Designing a nanobody against a lysophospholipase from Alphaproteobacteria

A glutamate on one strand of this lysophospholipase stands out: its backbone pairs with the starting nanobody's CDR3 loop while its side chain attracts two of that loop's arginines. Every structure and outcome described here is a computational prediction, with nothing measured.

Target: MHLIKLAVGIESVDQLSKRQLKRFKEKGRCIHITRSYPRKLELREDFTSIYWVIKGNIQARQKIREVIEIKNDQSRSICHLVLDKKVVHTEIISHHPFRGWRYMNKNIPNDLILDNKNSRKIYLILKELCLV

Starting nanobody: QVQLVESGGGLVQAGGSLRLSCTASGRTSSIARMAWFRQAPGKERDRVSAIGISTGSTWYHDSVKGRFTISRDNAKNTVYLQMNSLKPEDTAVYYCAAYVRRGNSPRLLRLYWGQGTQVTVSS

In silico complex, binder last:
């Protein structure tokens, strides 16, 4: 079981990667803040991830390292998702916009292992030509 | 349920030192890590340092590396922050925090806060 969320204000995986690396350098952690705690989540260190929707497509993921609930005095909570700083490219899969985060347990996008810039360019061309 | 009590804040001149203490009570066996945060007026609360309870592993924000030292006394359920070479920009309310395990997972945590202690560094 994974999470999926819109990467609000992000236009590319590279932009996301730069933002997450900057946050890690400044704060020592890469944290995404949400309003609700994912109570059904079973955290597997080498597997459980948040998948990012960027410009109408699932394109990236980050491993979830920890989930920290922070409650206020009125029992309302916020949630810190402590993420791996590495942003992993995934298959590009169309996805409609939505609010908040959701659970994702089916149709999990495969990782793309892009060893160099040429491999990514070739993949994008094949995707545009509907060959992948 | 975990309660945290800080002490050791105060006024000090630049270049001086302070030692903060935070004692935990309640379900202390479930504490995975303890940390110090600070909040200056008009700014967000930022993590300054952290220590793993069982491992002793430490983390420091770059702005305090080499000047601040976190340590723990396991017998007293107390963590310390030794703050040396203090600068006016270190002026803030310092909060102790405890990351408490939820159930059996070591990675699903709840954060508890202390009341905070004021540190003021005069120039």
């Amino acid at each position: 079981m994974h999470l999926i969320k819109l990467a609000v204000g992000i236009e590319s995986v590279d932009q996301l990667s730069k933002r997450q690396l900057k946050r890690f350098k400044e704060k020592g952690r890469c944290i995404h803040i949400t309003r609700s705690y994912p109570r059904k989540l079973e955290l597997r260190e080498d597997f459980t991830s948040i998948y990012w929707v960027i410009k109408g497509n699932i394109q990236a993921r980050q491993k979830i390292r920890e989930v920290i609930e922070i409650k206020n005095d009125q029992s309302r909570s916020i949630c810190h998702l402590v993420l791996d700083k590495k942003v992993v490219h995934t298959e590009i899969i169309s996805h409609h916009p939505f609010r908040g985060w959701r659970y994702m347990n089916k149709n999990i996008p495969n990782d793309l292992i892009l060893d160099n810039k040429n491999s990514r360019k070739i993949y994008l061309i094949l995707k545009e030509l509907c060959l992948v | 349920q975990v309660q945290l009590v800080e002490s050791g804040g105060g006024l000090v001149q630049a270049g001086g030192s302070l030692r903060l203490s935070c004692t935990a009570s309640g379900r202390t066996s479930s504490i995975a890590r303890m940390a110090w945060f600070r909040q200056a007026p008009g700014k967000e609360r930022d993590r300054v340092s952290a220590i793993g309870i069982s491992t002793g592993s430490t983390w420091y924000h770059d702005s305090v590396k080499g000047r601040f030292t976190i340590s723990r006394d396991n017998a007293k359920n107390t963590v310390y922050l030794q703050m040396n070479s203090l600068k006016p920009e270190d002026t803030a309310v310092y909060y102790c925090a405890a990351y408490v395990r939820r159930g059996n997972s070591p990675r699903l945590l709840r954060l508890y806060w202390g009341q905070g202690t004021q540190v003021t560094v005069s120039s």

Residues are numbered sequentially along each chain, without an antibody numbering scheme. That glutamate is target E69. All substitutions are in the binder, and each step is compared with the current lead, initially the starting nanobody.

1. What does S105R do in CDR3? It is predicted to be harmless but brings no gain, so the lead stands. Serine has no steady contact, and arginine only grazes target E42, probably too little to matter.

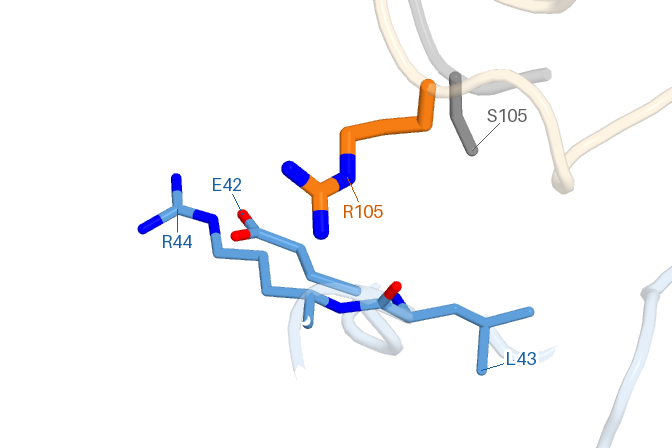
S105R beside target E42, L43 and R44, with the old side chain gray, the new one orange and target residues blue. Only one of the repeated predictions is pictured each time, with dashes for its possible hydrogen bonds; the text follows the consensus of the predictions, so the two can differ.

2. How does R107W fare in the same loop? The prediction is neutral, and the lead stays. Arginine lies against target L43, E45, R65 and E66, whereas tryptophan rests on R44, and binder L108 loses touch with target L43. The backbone hydrogen bond to target V67 survives, and may matter more than the side chain.

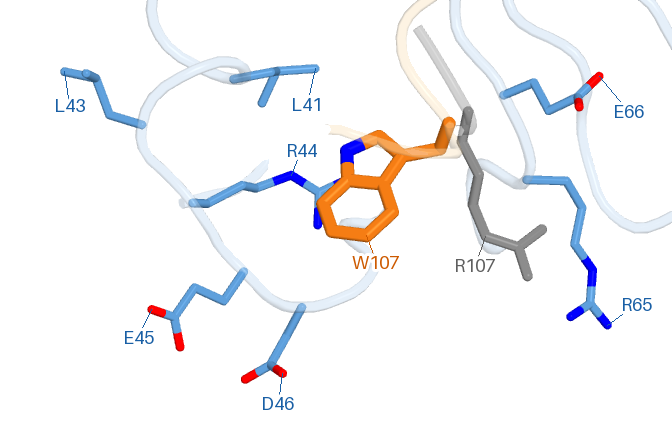
R107W among target L43, R44, E45, R65 and E66.

3. What follows from L111P, further along CDR3? This substitution is predicted to be very harmful, leaving no reliable pose. Leucine touches target I70 and makes a backbone hydrogen bond with E69. Proline lacks the amide hydrogen and bends the chain, which probably disrupts strand pairing.

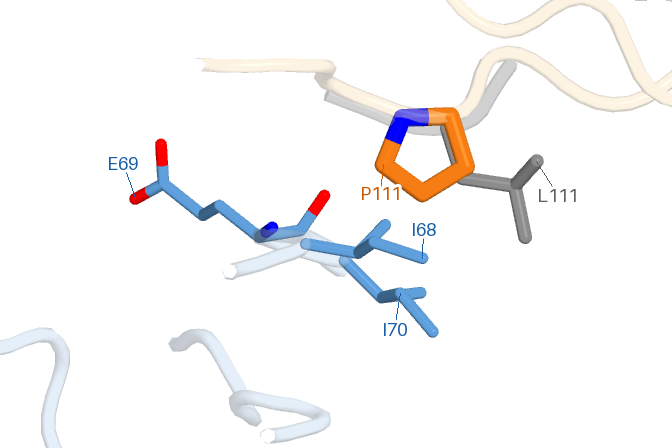
L111P laid onto the earlier design's pose, by target I68, E69 and I70.

4. And L111F? Severe harm is predicted, again without a dependable pose. Phenylalanine can still form backbone bonds, so the space beside target I70 seems to demand leucine's size and shape as well.

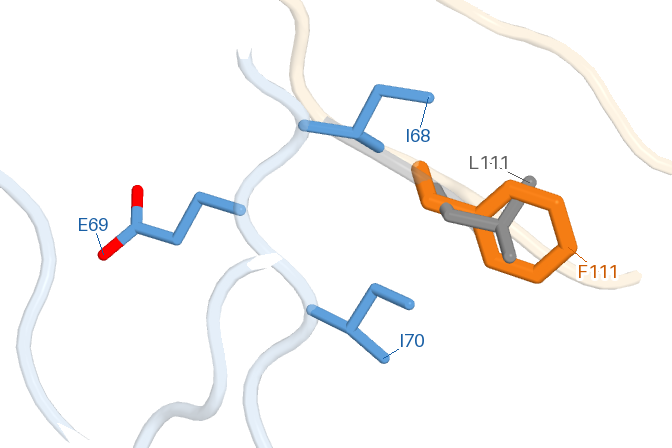
L111F next to target I68, E69 and I70.

5. What happens when R102N, R107E and R110H come together in CDR3? They are predicted to be strongly harmful, and the binder cannot be placed with confidence. R102 and R110 both form salt bridges with target E69, and R102 also hydrogen-bonds to and rests on target Y37. Losing these, or putting an acid near target E45 and E66, could be responsible.

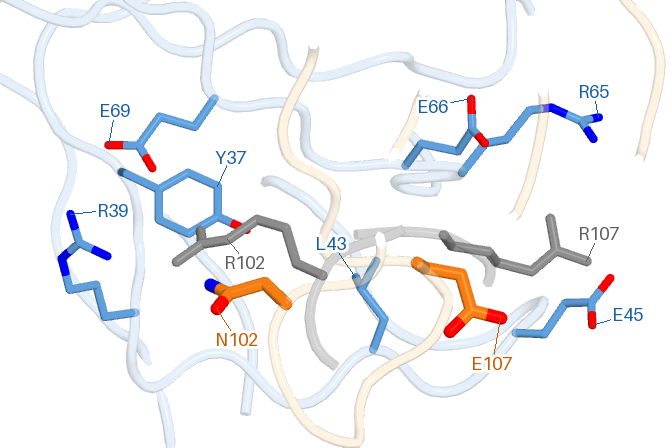
R107E and R102N with target Y37, E45, E66 and E69.

6. Where does R107H leave the design? About level: it is predicted to be harmless and is not kept. Histidine retains the packing on target L43 and E45 and the backbone bond to V67, and hydrogen-bonds to the backbone of R65. Arginine appears dispensable here.

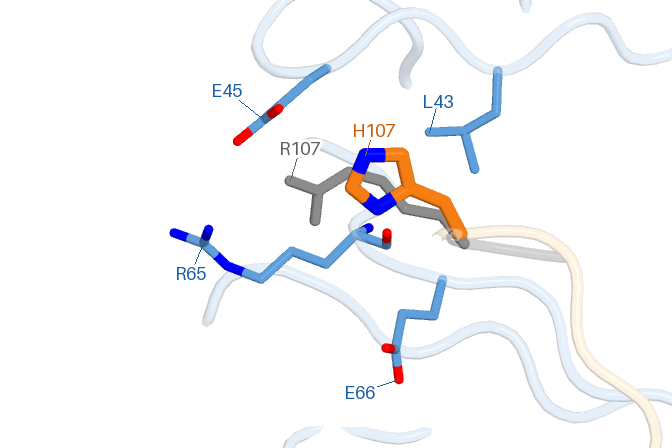
R107H near target L43, E45, R65 and E66.

7. What comes of R33S in CDR1 with R107P and L109N? The trio is predicted to be highly harmful, with no trustworthy pose. Serine gives up a salt bridge to target E66, proline may distort the pairing with V67, and asparagine puts a polar group where leucine covers I68. Their effects cannot be separated here.

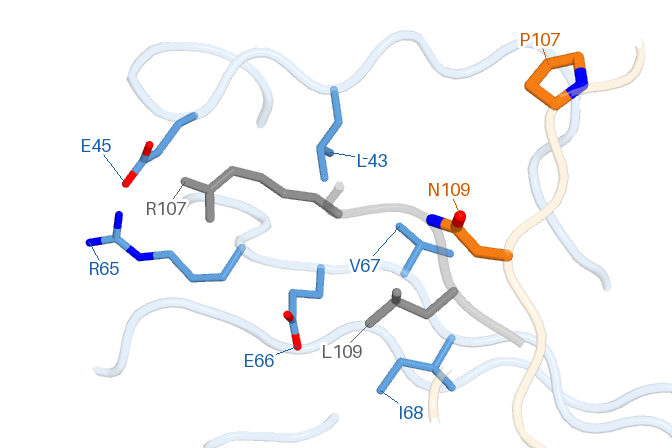
L109N and R107P laid onto the earlier design's pose, by target E66, V67 and I68.

8. What about R33S alone? It too is predicted to be very harmful, and no pose is convincing. Serine is short and uncharged, so the salt bridge to target E66 looks like an essential anchor. Its loss could suffice to explain step 7.

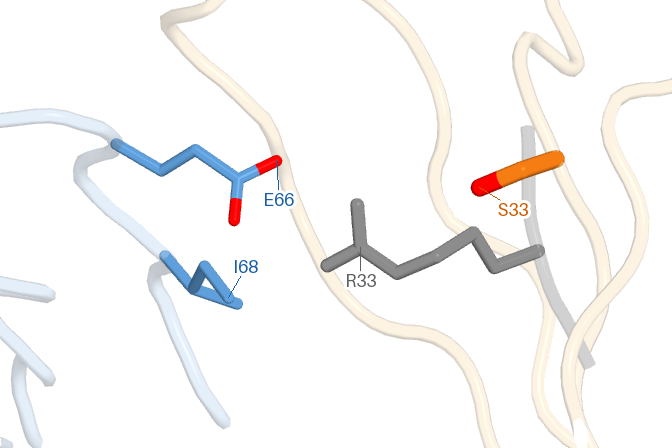
R33S opposite target E66 and I68.

9. How does L108F affect CDR3? It is predicted to be helpful and becomes the current lead. Leucine touches target L43 and V67; phenylalanine keeps V67 and reaches L41 and E42, while binder R107 leaves target E66. The broad ring probably covers this largely hydrophobic patch better.

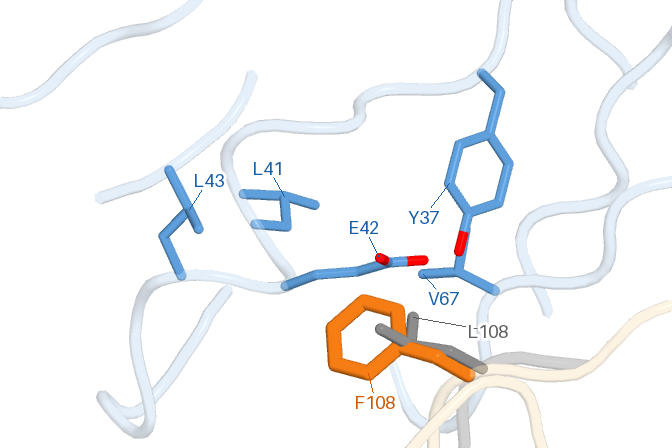
L108F among target Y37, L41, E42, L43 and V67.

10. What do R33S, R107L and R110Y do to this lead? The predicted effect is severely harmful, with no reliable pose. Salt bridges to target E66 and E69 can no longer form, nor can the side-chain hydrogen bond that R107 now makes to the backbone of target I64. Given step 8, R33S is the likeliest cause.

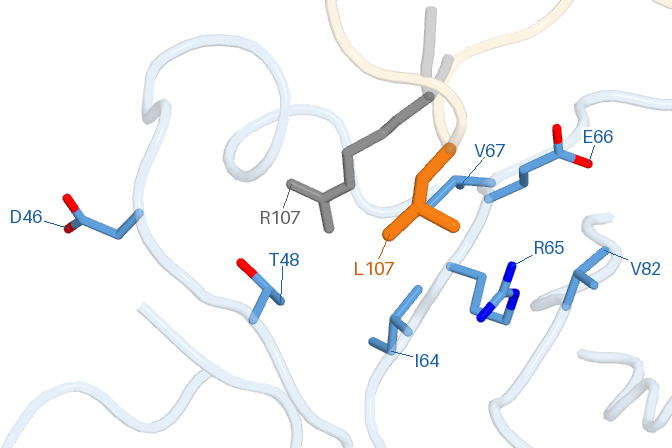
R107L laid onto the earlier design's pose, near target I64, R65, E66 and V67.

11. And R33S with S105R and R107G? This set is also predicted to be very harmful, and the pose shifts. R105 gains hydrogen bonds to the backbone of target R39 and L41, and G107 still pairs with V67, but S33 holds no steady contact. The new bonds apparently cannot replace the bridge to target E66.

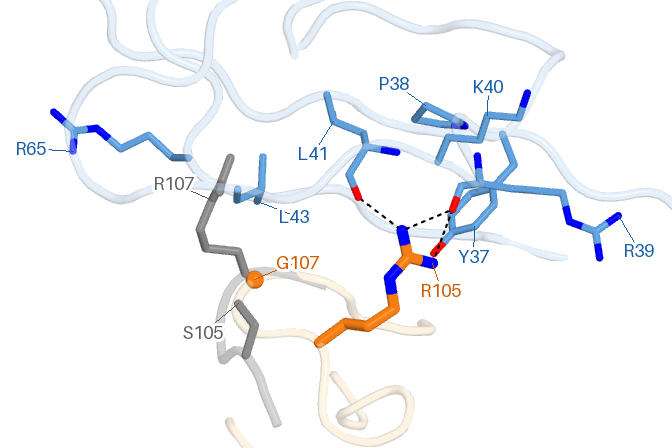
R107G and S105R with target R39, L41, L43 and R65.

12. What is the effect of Y99S, F108L and L109I, all in CDR3? Great harm is predicted, and the pose becomes uncertain. Y99 and L109 both rest on target I68, while F108L undoes step 9. Because leucine 108 is tolerated in the starting design, weakened packing around target I68 is a plausible explanation.

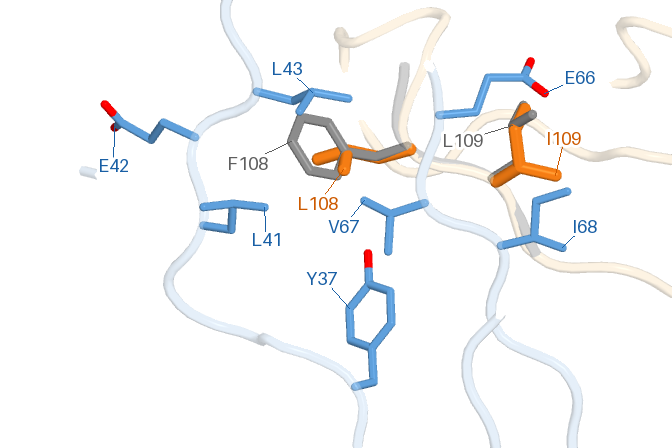
L109I and F108L by target L41, E42, V67 and I68.

13. How do R33K, F108D and R110Y fare? Together they are predicted to be harmful, though less drastically. Lysine preserves the bridge to target E66. Aspartate trades the ring's packing for a hydrogen bond to target Y37, and tyrosine lies against E69 and K71 without a salt bridge. Lost hydrophobic cover may contribute, but no substitution is isolated.

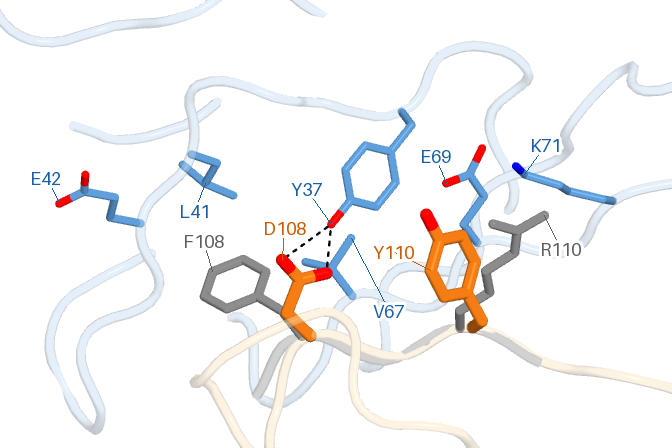
F108D and R110Y with target Y37, L41, V67, E69 and K71.

14. What results from S105N, R110Y and L111N? They are predicted to be strongly harmful, yielding no credible pose. S105 has no steady contact to lose, and a pose survives R110Y in step 13. Suspicion therefore falls on polar asparagine replacing the leucine against target I70, consistent with steps 3 and 4.

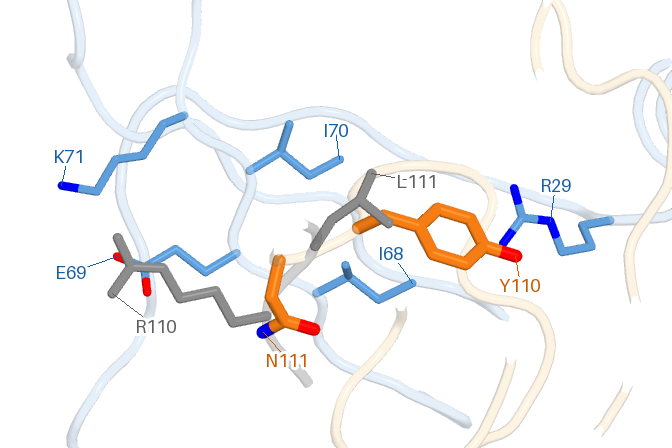
R110Y and L111N laid onto the earlier design's pose, by target E69, I70 and K71.

15. What about R107G, L109I and R110D? The combination is predicted to be helpful and becomes the current lead. G107 and I109 keep the backbone pairing, and I109 still covers target I68. Binder F108 gains contact with target Y37, and L111 with I68. D110 removes a positive charge beside target K71, yet replaces the salt bridge to E69 with a like-charge approach. Closer packing may outweigh that cost, though no single substitution can take the credit.

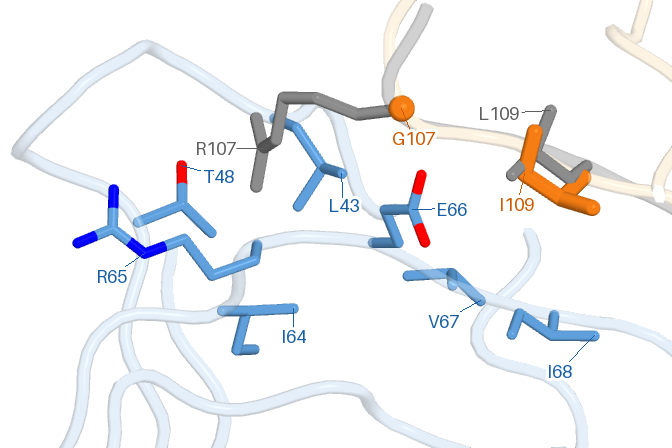
L109I and R107G along target R65, E66, V67 and I68.

16. What does Y112K do at the end of CDR3? It is predicted to be harmful, so the lead is unchanged. Tyrosine rests on target K71 and N72, whereas lysine finds no steady partner, perhaps repelled by K71. Binder W113 gains contact with target I70, but H61 loses its bond to the backbone of target E26, and F108 leaves E42.

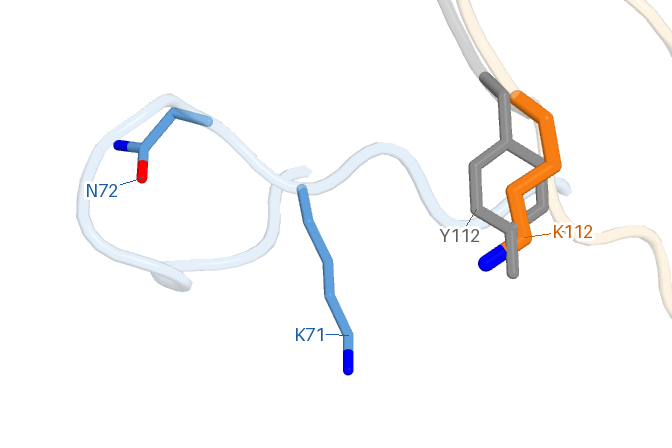
Y112K beside target K71 and N72.

The best design comes from step 15 and carries R107G, L108F, L109I and R110D. It is predicted to bind far better than the start, with a confidently modelled interface.

Final nanobody: QVQLVESGGGLVQAGGSLRLSCTASGRTSSIARMAWFRQAPGKERDRVSAIGISTGSTWYHDSVKGRFTISRDNAKNTVYLQMNSLKPEDTAVYYCAAYVRRGNSPGFIDLYWGQGTQVTVSS

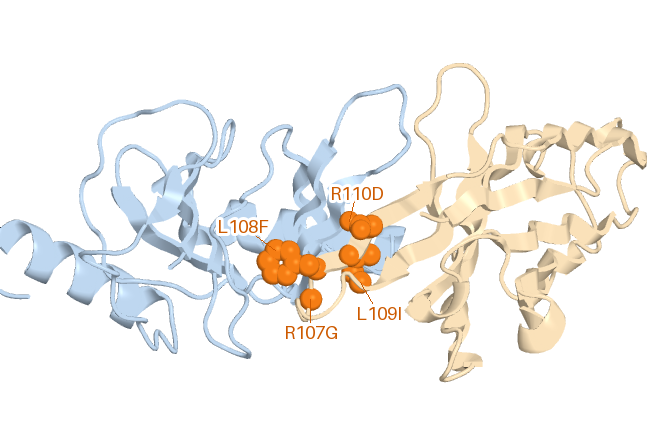
The final complex, with the target pale blue, the binder pale orange and side chains that differ from the start as orange spheres.

The predictions favor a CDR3 that pairs its backbone with target V67, E69 and K71 through binder positions 107, 109 and 111. Around that pairing they favor an aromatic ring at 108 over target Y37, L41 to L43 and V67, hydrophobic Y99 and I109 on target I68, leucine at 111 against I70, and tyrosine at 112 on K71 and N72. A positive side chain at binder 33 should meet target E66, and the best design retains R102 against target Y37 and E69. Framework and CDR2 contacts with target E26 to R29 complete the interface.

Binder positions 105 and 107 look more forgiving, and 110 need not be positive. The predictions argue against serine at 33, proline or phenylalanine at 111, and lysine at 112. Less certainly, they also discourage polar replacements at 99, 108, 109 and 111.